# A nanobody against N-formylglutamate amidohydrolase

The surface this nanobody covers on N-formylglutamate amidohydrolase from Actinomycetota is mostly loops, where a tryptophan and several prolines lie among arginines and acidic side chains. All structures and outcomes here are computed rather than measured, and real binding may differ.

Target sequence: MPPTSRDAFTFDGEWTGQLVTTAIHTGHDLRAETARHMVLDESTRLREEDPFTDLIGAACPARVVVHRSRFEVDLNRERDEAVYRRPEDCWGLEVWDETPLPDDVTEGSLAVHDAFYAELGARLDEVAARGPFVLYDVHSYNHRRDGADEPEGPSEDNPEVNVGTGSLDRNRWGHVVDTFMSTLAGTDTAGGEIDVRENVRFKGAHLCAWVHDRYPDHGVALALEFKKTYMDEWTGEPDAARIAVLAQALGETVEPVLRSLGSPGRPR

Starting nanobody: QLQLVESGGGLVQAGGSMRLSCAASGSIIGDYMGWHRQAPGKQRELVAAIDGGNTYYDDSVKGRFTISRDNTKNTVYLQMNSLKVEDTAVYYCARLVDSDTGEYYWGQGTQVTVSS

Predicted structure:
């Protein structure tokens, strides 16, 4: 479904189950008013977004895709921090022709934040009414920031998939995390075993924390950060074969992960 | 865990030059690195950042300060020229941990004092 100037996000797939996937930084769209103020160049903006993470999640049953760029509204931040108004809000990037971004433009972006969490909450309330659920919050991260022709960051510090569990009650849900990680790592790929590690660089952010706060007895949110081995960070070109491998691997976790929610040590 | 240690601060006369160094305990390859400063009674502010071949400078230091890195020494530098009294601050080396939260890992800081 192609985005329009009015469509900020899409809820799709089968919402009758207990697993949901979000791709909230995959979007590149700007509404006209934000676009008029934008001075951040196109290639830099794309590099700081998570392209194709909607495709990595495409094999999962219930899906949320955000079409708006994080530079219009960052849904992985609290409302009062969701709009980058000044360079210090976004690690020094000069995003706007007017700093801080004007209040009326900012409020238009915050309306998207309000609408997103209202609809996500309404959908997840129905999911949670049926029992515990898992949310995959699918992101990606840069590992070649030194330049297109420069070495990537060391693999010891940069897992292919970082599982963030900083807001998750691991005493209660650790067996779900362990099942996810072992299943994903064990998926047979052309490149061998996927390097899946917990909390190496990333521990998760607002969306996962919001799920755990709203659903303390039911929600298990995993903040997933895929290393951008599936695309070229500098050209933006996708590796369609690698995307397909990762999407299949993530999709294969769904049944084992959902089974682990039923109770510890009770596969039937 | 990466540790960051700043050095090279001290007293300098206005119009002078100074070079700050930030030694990291491990690899900085592929990392976003920056310098922030905090003047007495003011909030900490971003001064300069380096992200691959790209650099950022606050308007107050453009043309006077240069950030650079040496990945073989795991070191980030801030060359400060044409120093002004207003540049007096504690200077902190920073590594961006998580762009989603805007979280940085900080060094302990080094004092720069510019006298008139």
């Amino acid at each position: 479904m192609p985005p329009t100037s009015r469509d900020a996000f899409t809820f799709d797939g089968e919402w009758t189950g207990q697993l949901v996937t979000t791709a909230i930084h995959t979007g590149h769209d700007l509404r006209a008013e934000t676009a008029r103020h934008m001075v951040l160049d196109e290639s830099t903006r794309l590099r700081e977004e998570d392209p194709f993470t909607d495709l990595i999640g495409a094999a999962c049953p219930a899906r949320v895709v955000v079409h708006r760029s994080r530079f219009e509204v960052d849904l992985n931040r609290e409302r009062d921090e969701a709009v980058y108004r000044r360079p210090e809000d976004c690690w020094g990037l000069e995003v706007w022709d007017e700093t801080p971004l004007p209040d009326d433009v900012t409020e238009g972006s915050l309306a998207v934040h309000d609408a997103f969490y209202a609809e996500l909450g309404a959908r997840l309330d129905e999911v949670a009414a049926r029992g515990p659920f898992v949310l995959y919050d699918v992101h990606s991260y840069n590992h070649r920031r030194d330049g297109a022709d420069e070495p990537e960051g060391p693999s010891e510090d940069n897992p292919e998939v970082n599982v963030g569990t900083g807001s998750l009650d691991r005493n209660r849900w650790g067996h779900v995390v362990d099942t996810f990680m072992s299943t994903l790592a064990g998926t047979d790929t052309a490149g061998g075993e996927i390097d899946v590690r917990e909390n190496v660089r990333f521990k998760g952010a607002h969306l996962c924390a919001w799920v755990h706060d709203r659903y303390p007895d039911h929600g298990v949110a995993l903040a997933l950060e895929f290393k951008k081995t599936y695309m070229d960070e500098w050209t933006g070109e996708p590796d369609a074969a690698r995307i397909a491998v990762l999407a299949q691997a993530l999709g294969e976790t769904v049944e084992p992960v959902l089974r682990s929610l039923g109770s510890p040590g009770r596969p039937r | 865990q990466l540790q960051l240690v700043e050095s090279g601060g001290g007293l300098v006369q206005a119009g002078g030059s100074m070079r700050l160094s930030c030694a990291a305990s491990g690899s900085i390859i592929g990392d976003y690195m920056g310098w922030h400063r905090q003047a007495p009674g003011k909030q900490r502010e971003l001064v300069a950042a380096i992200d691959g071949g790209n650099t950022y400078y606050d308007d107050s230091v453009k043309g006077r300060f240069t950030i650079s890195r040496d990945n073989t020494k795991n070191t980030v530098y801030l060359q400060m020229n044409s120093l002004k009294v207003e540049d007096t601050a504690v200077y902190y080396c920073a590594r961006l941990v998580d762009s989603d939260t805007g979280e940085y890992y900080w060094g302990q800081g080094t004092q720069v004092t510019v006298s008139s």

Numbering runs sequentially along each chain. Every replacement is made in the binder, and each mutant is compared with the parent sequence, the best design so far.

## 1. Isoleucine 29 to valine

Ile29, in the CDR1 loop, rests against target Pro151. Is valine an upgrade?

Prediction: No, more of a sidegrade. Val29 only grazes Pro151 and its neighbours, suggesting that this packing contributes little. Isoleucine stays.

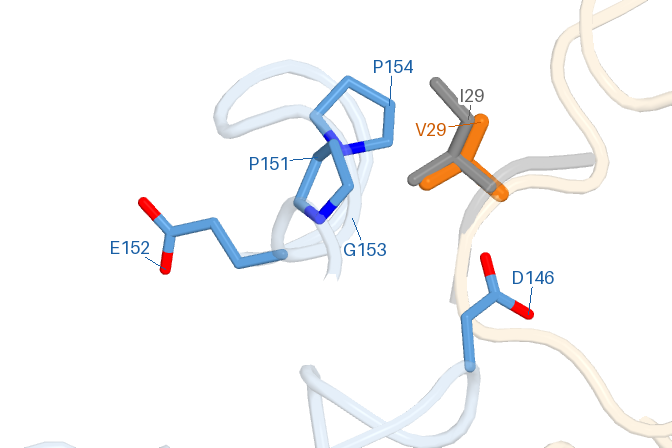
Isoleucine 29 (gray) to valine (orange), with target Asp146 and Pro151 through Pro154 in blue. These views use one predicted model apiece and draw its polar contacts as dashes; some don't hold up in repeat predictions, and the text doesn't count them.

## 2. Glycine 30 to serine, aspartate 51 to glutamate

The Gly30 backbone hydrogen-bonds to target Asp146, while Asp51 in CDR2 forms a salt bridge with target Arg145. Which way, if any, does binding move?

Prediction: Neither way, and the parent sequence stands. Glu51 keeps the bridge and Ser30 adds bonds to the target backbone at His143 and Arg145. Binder Gly52 loses its bond to Arg145, perhaps cancelling the gain.

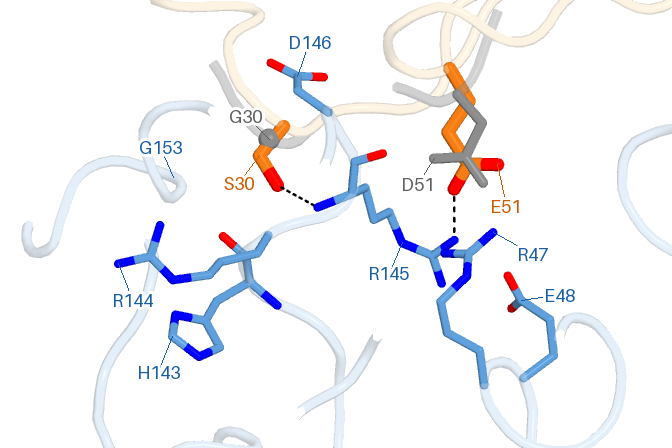
Glycine 30 to serine and aspartate 51 to glutamate, with target His143, Arg145 and Asp146.

## 3. Tyrosine 57 to glutamate

Tyr57 in CDR2 just brushes target Glu94. How does glutamate look for binding?

Prediction: Unremarkable, with binding about unchanged, so tyrosine stays. Glu57 makes no lasting contact, and the salt bridge from binder Lys62 to Glu94 disappears, which suggests it is dispensable.

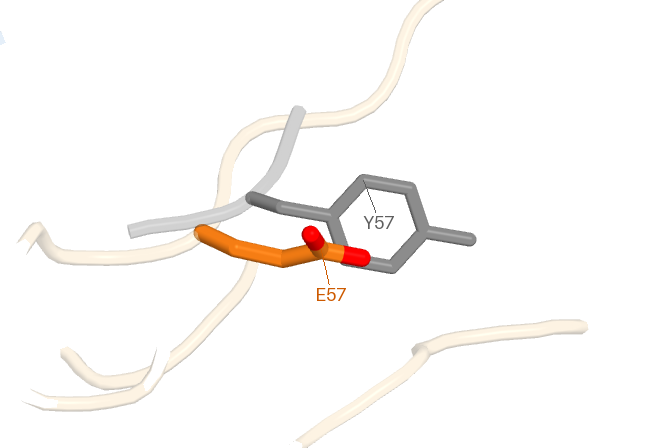
Tyrosine 57 to glutamate, with no target residue near enough to show.

## 4. Glycine 52 to lysine

Gly52 in CDR2 bonds to target Arg145, backbone to backbone. Does lysine make a better binder?

Prediction: No, a worse one, and glycine stays. Lys52 keeps that bond and adds contacts with target Asp146, Gly147 and Glu150. The Lys62 bridge goes, but that was harmless in mutant 3, so the contacts leave this decline unexplained.

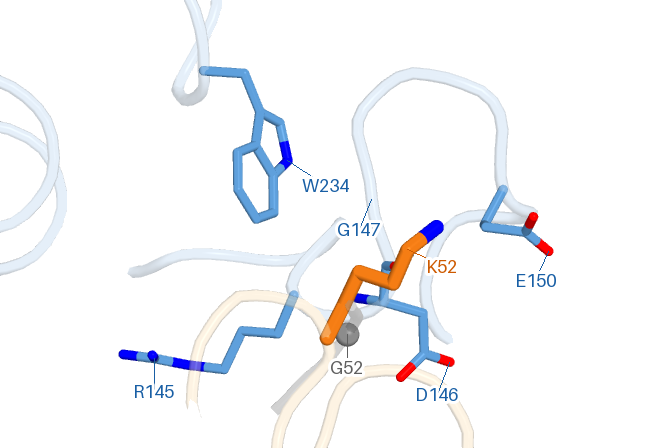
Glycine 52 to lysine, with target Arg145, Asp146, Gly147 and Glu150.

## 5. Aspartate 51 to glutamate, glycine 53 to arginine

Asp51 pairs with target Arg145, and nearby Gly53 skims that arginine and Asp146. How does binding shift, if at all?

Prediction: It shifts sharply downward, and the pair is dropped. The nanobody can no longer be placed reliably on the target. Since mutant 2 tolerates Glu51, suspicion falls on Arg53, which may crowd or repel Arg145, although it is not tested alone.

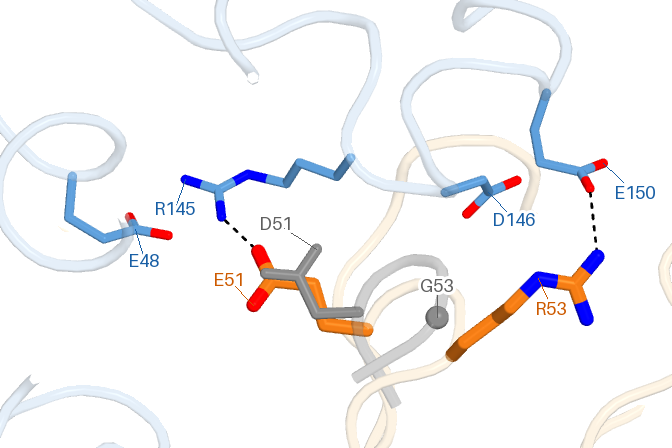
Aspartate 51 to glutamate and glycine 53 to arginine, with target Glu48, Arg145 and Asp146.

## 6. Tyrosine 32 to histidine

Tyr32 in CDR1 lies against target Trp91 and hydrogen-bonds to its backbone. Is it true that histidine leaves binding unaffected?

Prediction: No, binding is expected to rise greatly, and His32 enters the parent sequence. It keeps both contacts, while binder Leu96 gains a backbone bond to target Arg201 and the Lys62 bridge is lost. The smaller ring may let CDR3 settle better, though its own contacts do not explain so large a gain.

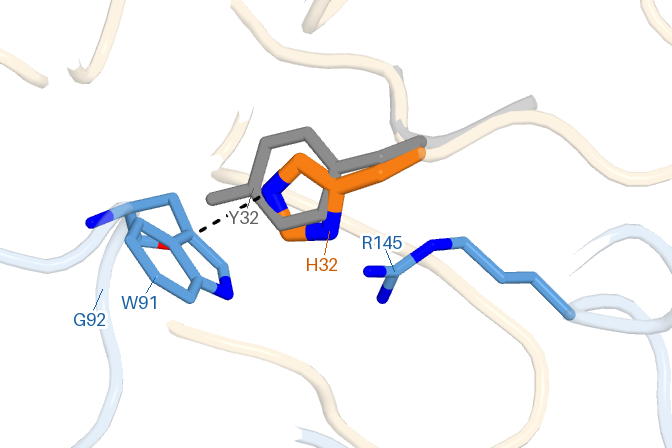
Tyrosine 32 to histidine, with target Trp91, Gly92 and Arg145.

## 7. Glycine 30 to aspartate, aspartate 100 to glutamate

Gly30 bonds to target Asp146. Asp100 in CDR3 pairs with target Arg70 and hydrogen-bonds to His25, Asn76 and His139. Are these replacements an upgrade?

Prediction: No, a sidegrade, and neither is kept. Glu100 holds those hydrogen bonds but loses the Arg70 bridge. Asp30 adds bonds to the target backbone while others vanish elsewhere, so gains and losses plausibly balance.

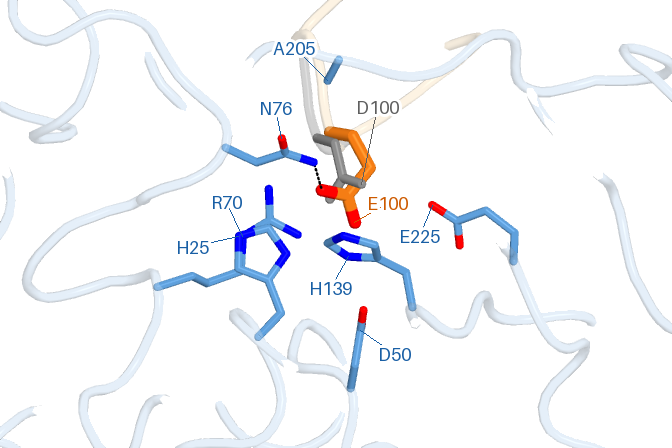
Aspartate 100 to glutamate, with target His25, Arg70, Asn76 and His139.

## 8. Serine 99 to glutamate, tyrosine 104 to arginine

In CDR3, Ser99 touches target Trp91 and bonds through its backbone to Arg70 and Arg77, while Tyr104 scarcely reaches Trp91. In which direction, if any, does binding change?

Prediction: Upward, and both replacements are carried forward. Glu99 forms salt bridges with target Arg145 and Arg201, as binder Asp31 gives up its own with Arg201. Arg104 remains peripheral. The new charge pairing is a plausible cause, but the two effects are not separated.

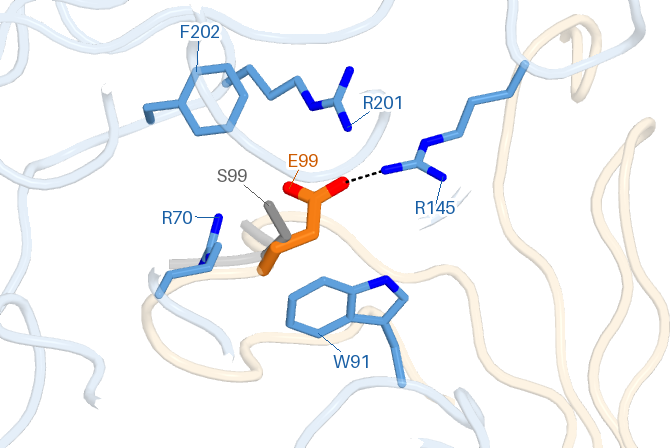
Serine 99 to glutamate, with target Trp91, Arg145 and Arg201.

## 9. Histidine 32 to tyrosine, glutamate 99 to aspartate

His32 and Glu99 both touch target Trp91, and Glu99 bridges Arg145 and Arg201. How does this pair of replacements look?

Prediction: Poor; modelled binding deteriorates, and the parent sequence stands. Tyr32 keeps the Trp91 contacts, but the shorter Asp99 trades both bridges for one with target Arg70. Lost reach may matter, though undoing mutant 6 could itself account for the decline.

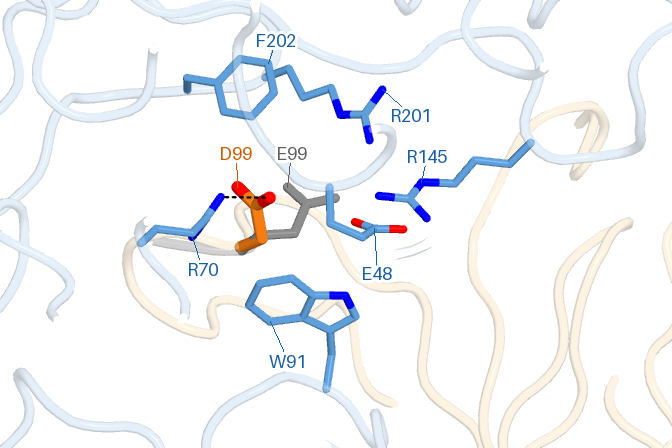
Glutamate 99 to aspartate, with target Arg70, Arg145 and Arg201.

## 10. Tyrosine 56 to arginine, arginine 104 to tyrosine

Tyr56 in CDR2 lies across target Pro87, Gly92 and Glu94, while Arg104 grazes Trp91. Do these replacements make a better binder?

Prediction: No, a far worse one, so neither stays. Tyr104 now leans on Trp91, but Arg56 retains only Gly92, and binder Glu45 and Asp58 end up near the like-charged target Glu88. Losing the broad aromatic contact at 56 may contribute, although it is not isolated.

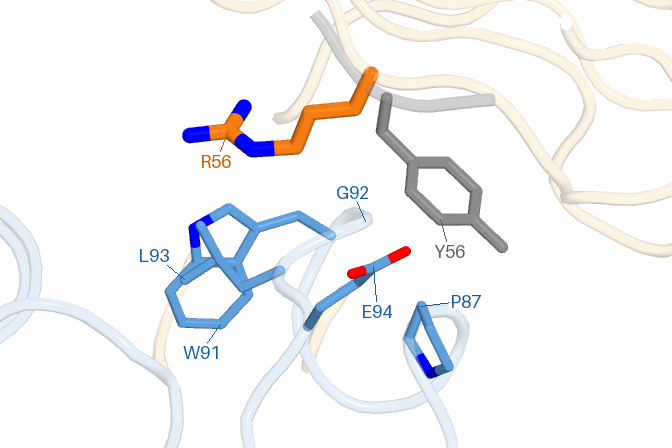
Tyrosine 56 to arginine, with target Pro87, Gly92 and Glu94.

## 11. Aspartate 100 to valine

Asp100 engages target Arg70, Asn76 and Arg77, but also sits near the acidic Asp74 and Glu225. How, if at all, does valine shift binding?

Prediction: It shifts steeply downward, and aspartate stays. No dependable bound arrangement emerges. Given that glutamate is tolerated without the Arg70 bridge, valine probably fails because its side chain cannot hydrogen-bond in this polar pocket.

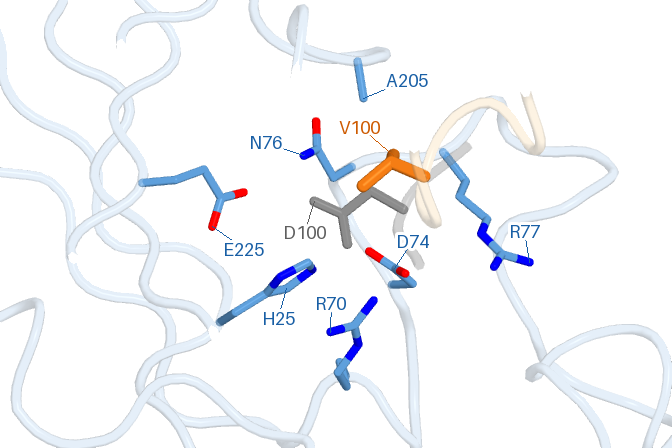
Aspartate 100 to valine, with target Arg70, Asp74, Asn76 and Glu225.

## 12. Asparagine 54 to tyrosine

Asn54 in CDR2 makes only glancing contact with target Arg47. Is it true that tyrosine leaves binding unaffected?

Prediction: No, computed binding rises, and Tyr54 joins the parent sequence. It packs against target Leu93 and hydrogen-bonds to the Trp91 backbone, apparently reaching a surface that asparagine cannot.

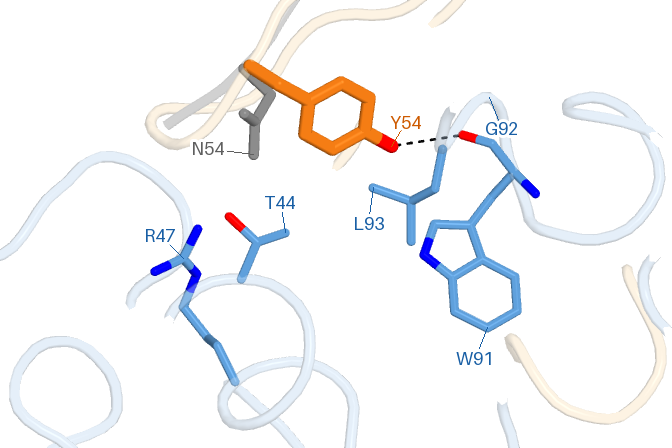
Asparagine 54 to tyrosine, with target Arg47, Trp91 and Leu93.

## 13. Isoleucine 29 to tyrosine

Ile29 still rests on target Pro151. Is tyrosine an upgrade?

Prediction: No, a downgrade, so isoleucine remains. Tyr29 keeps Pro151, touches target Asp146 and hydrogen-bonds to Glu150. These contacts do not explain the loss, though the ring may be too bulky here.

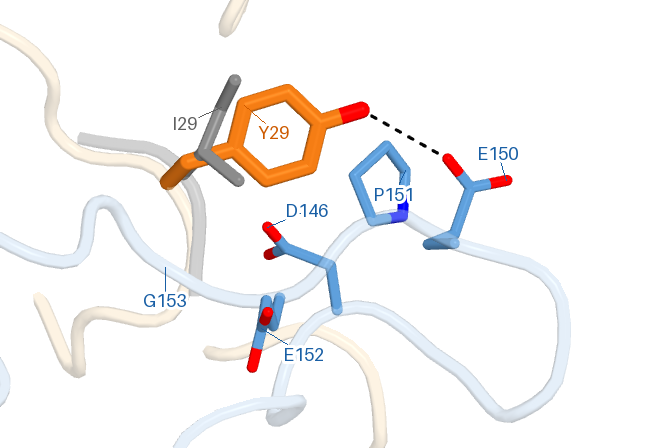
Isoleucine 29 to tyrosine, with target Asp146, Glu150 and Pro151.

## 14. Tyrosine 54 to arginine, valine 97 to alanine

Tyr54 contacts target Trp91 and Leu93. Val97 in CDR3 packs against target Arg201 and bonds to it through the backbone. Which way, if any, does binding go?

Prediction: Far downward, and the parent sequence stands. Both new residues hardly meet the target, and salt bridges from binder Glu99 to Arg201 and binder Glu103 to target Lys203 disappear. Both loops probably loosen, and neither replacement can be blamed alone.

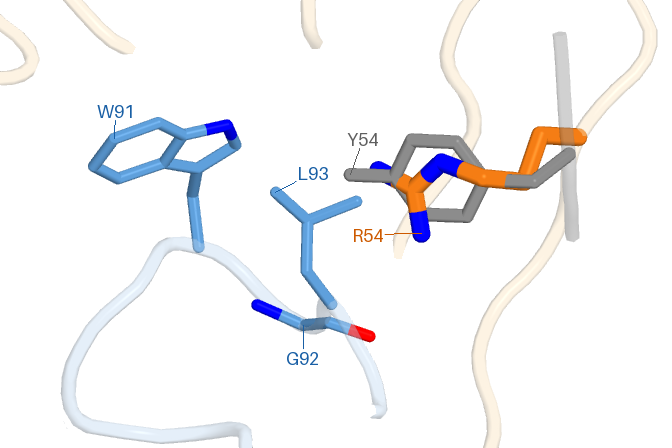
Tyrosine 54 to arginine, with target Trp91, Gly92 and Leu93.

## What does this target want?

The best design carries His32, Tyr54, Glu99 and Arg104. It is predicted to bind far better than the start, with a confidently modelled interface.

Final sequence: QLQLVESGGGLVQAGGSMRLSCAASGSIIGDHMGWHRQAPGKQRELVAAIDGGYTYYDDSVKGRFTISRDNTKNTVYLQMNSLKVEDTAVYYCARLVDEDTGERYWGQGTQVTVSS

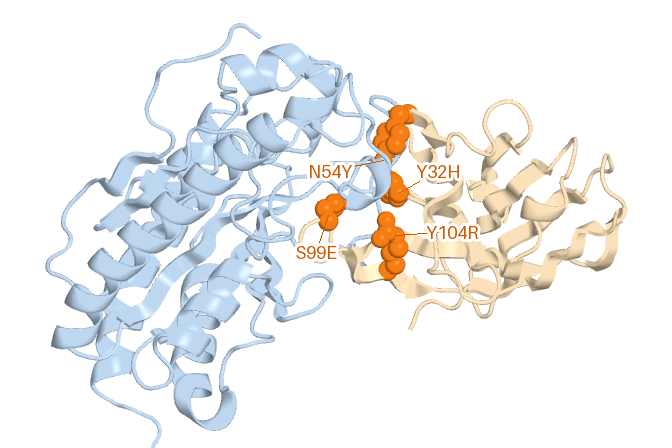
The final complex, with the target pale blue, the binder pale orange and side chains that differ from the start as orange spheres.

The predictions favor rings along the target's Trp91 loop: histidine at binder position 32 and tyrosines at 54 and 56. In CDR3 they favor a hydrogen-bonding acid at 100, a glutamate at 99 that reaches target Arg145 and Arg201, and valine at 97. Support for 56, 97 and 99 comes only from paired replacements, and the value of Arg104 is unresolved.

They also favor keeping glycine at 52 and probably 53, and isoleucine or valine at 29. Avoid a nonpolar residue at 100 and long, positively charged side chains in CDR2, since every mutant that introduces one is predicted to bind worse.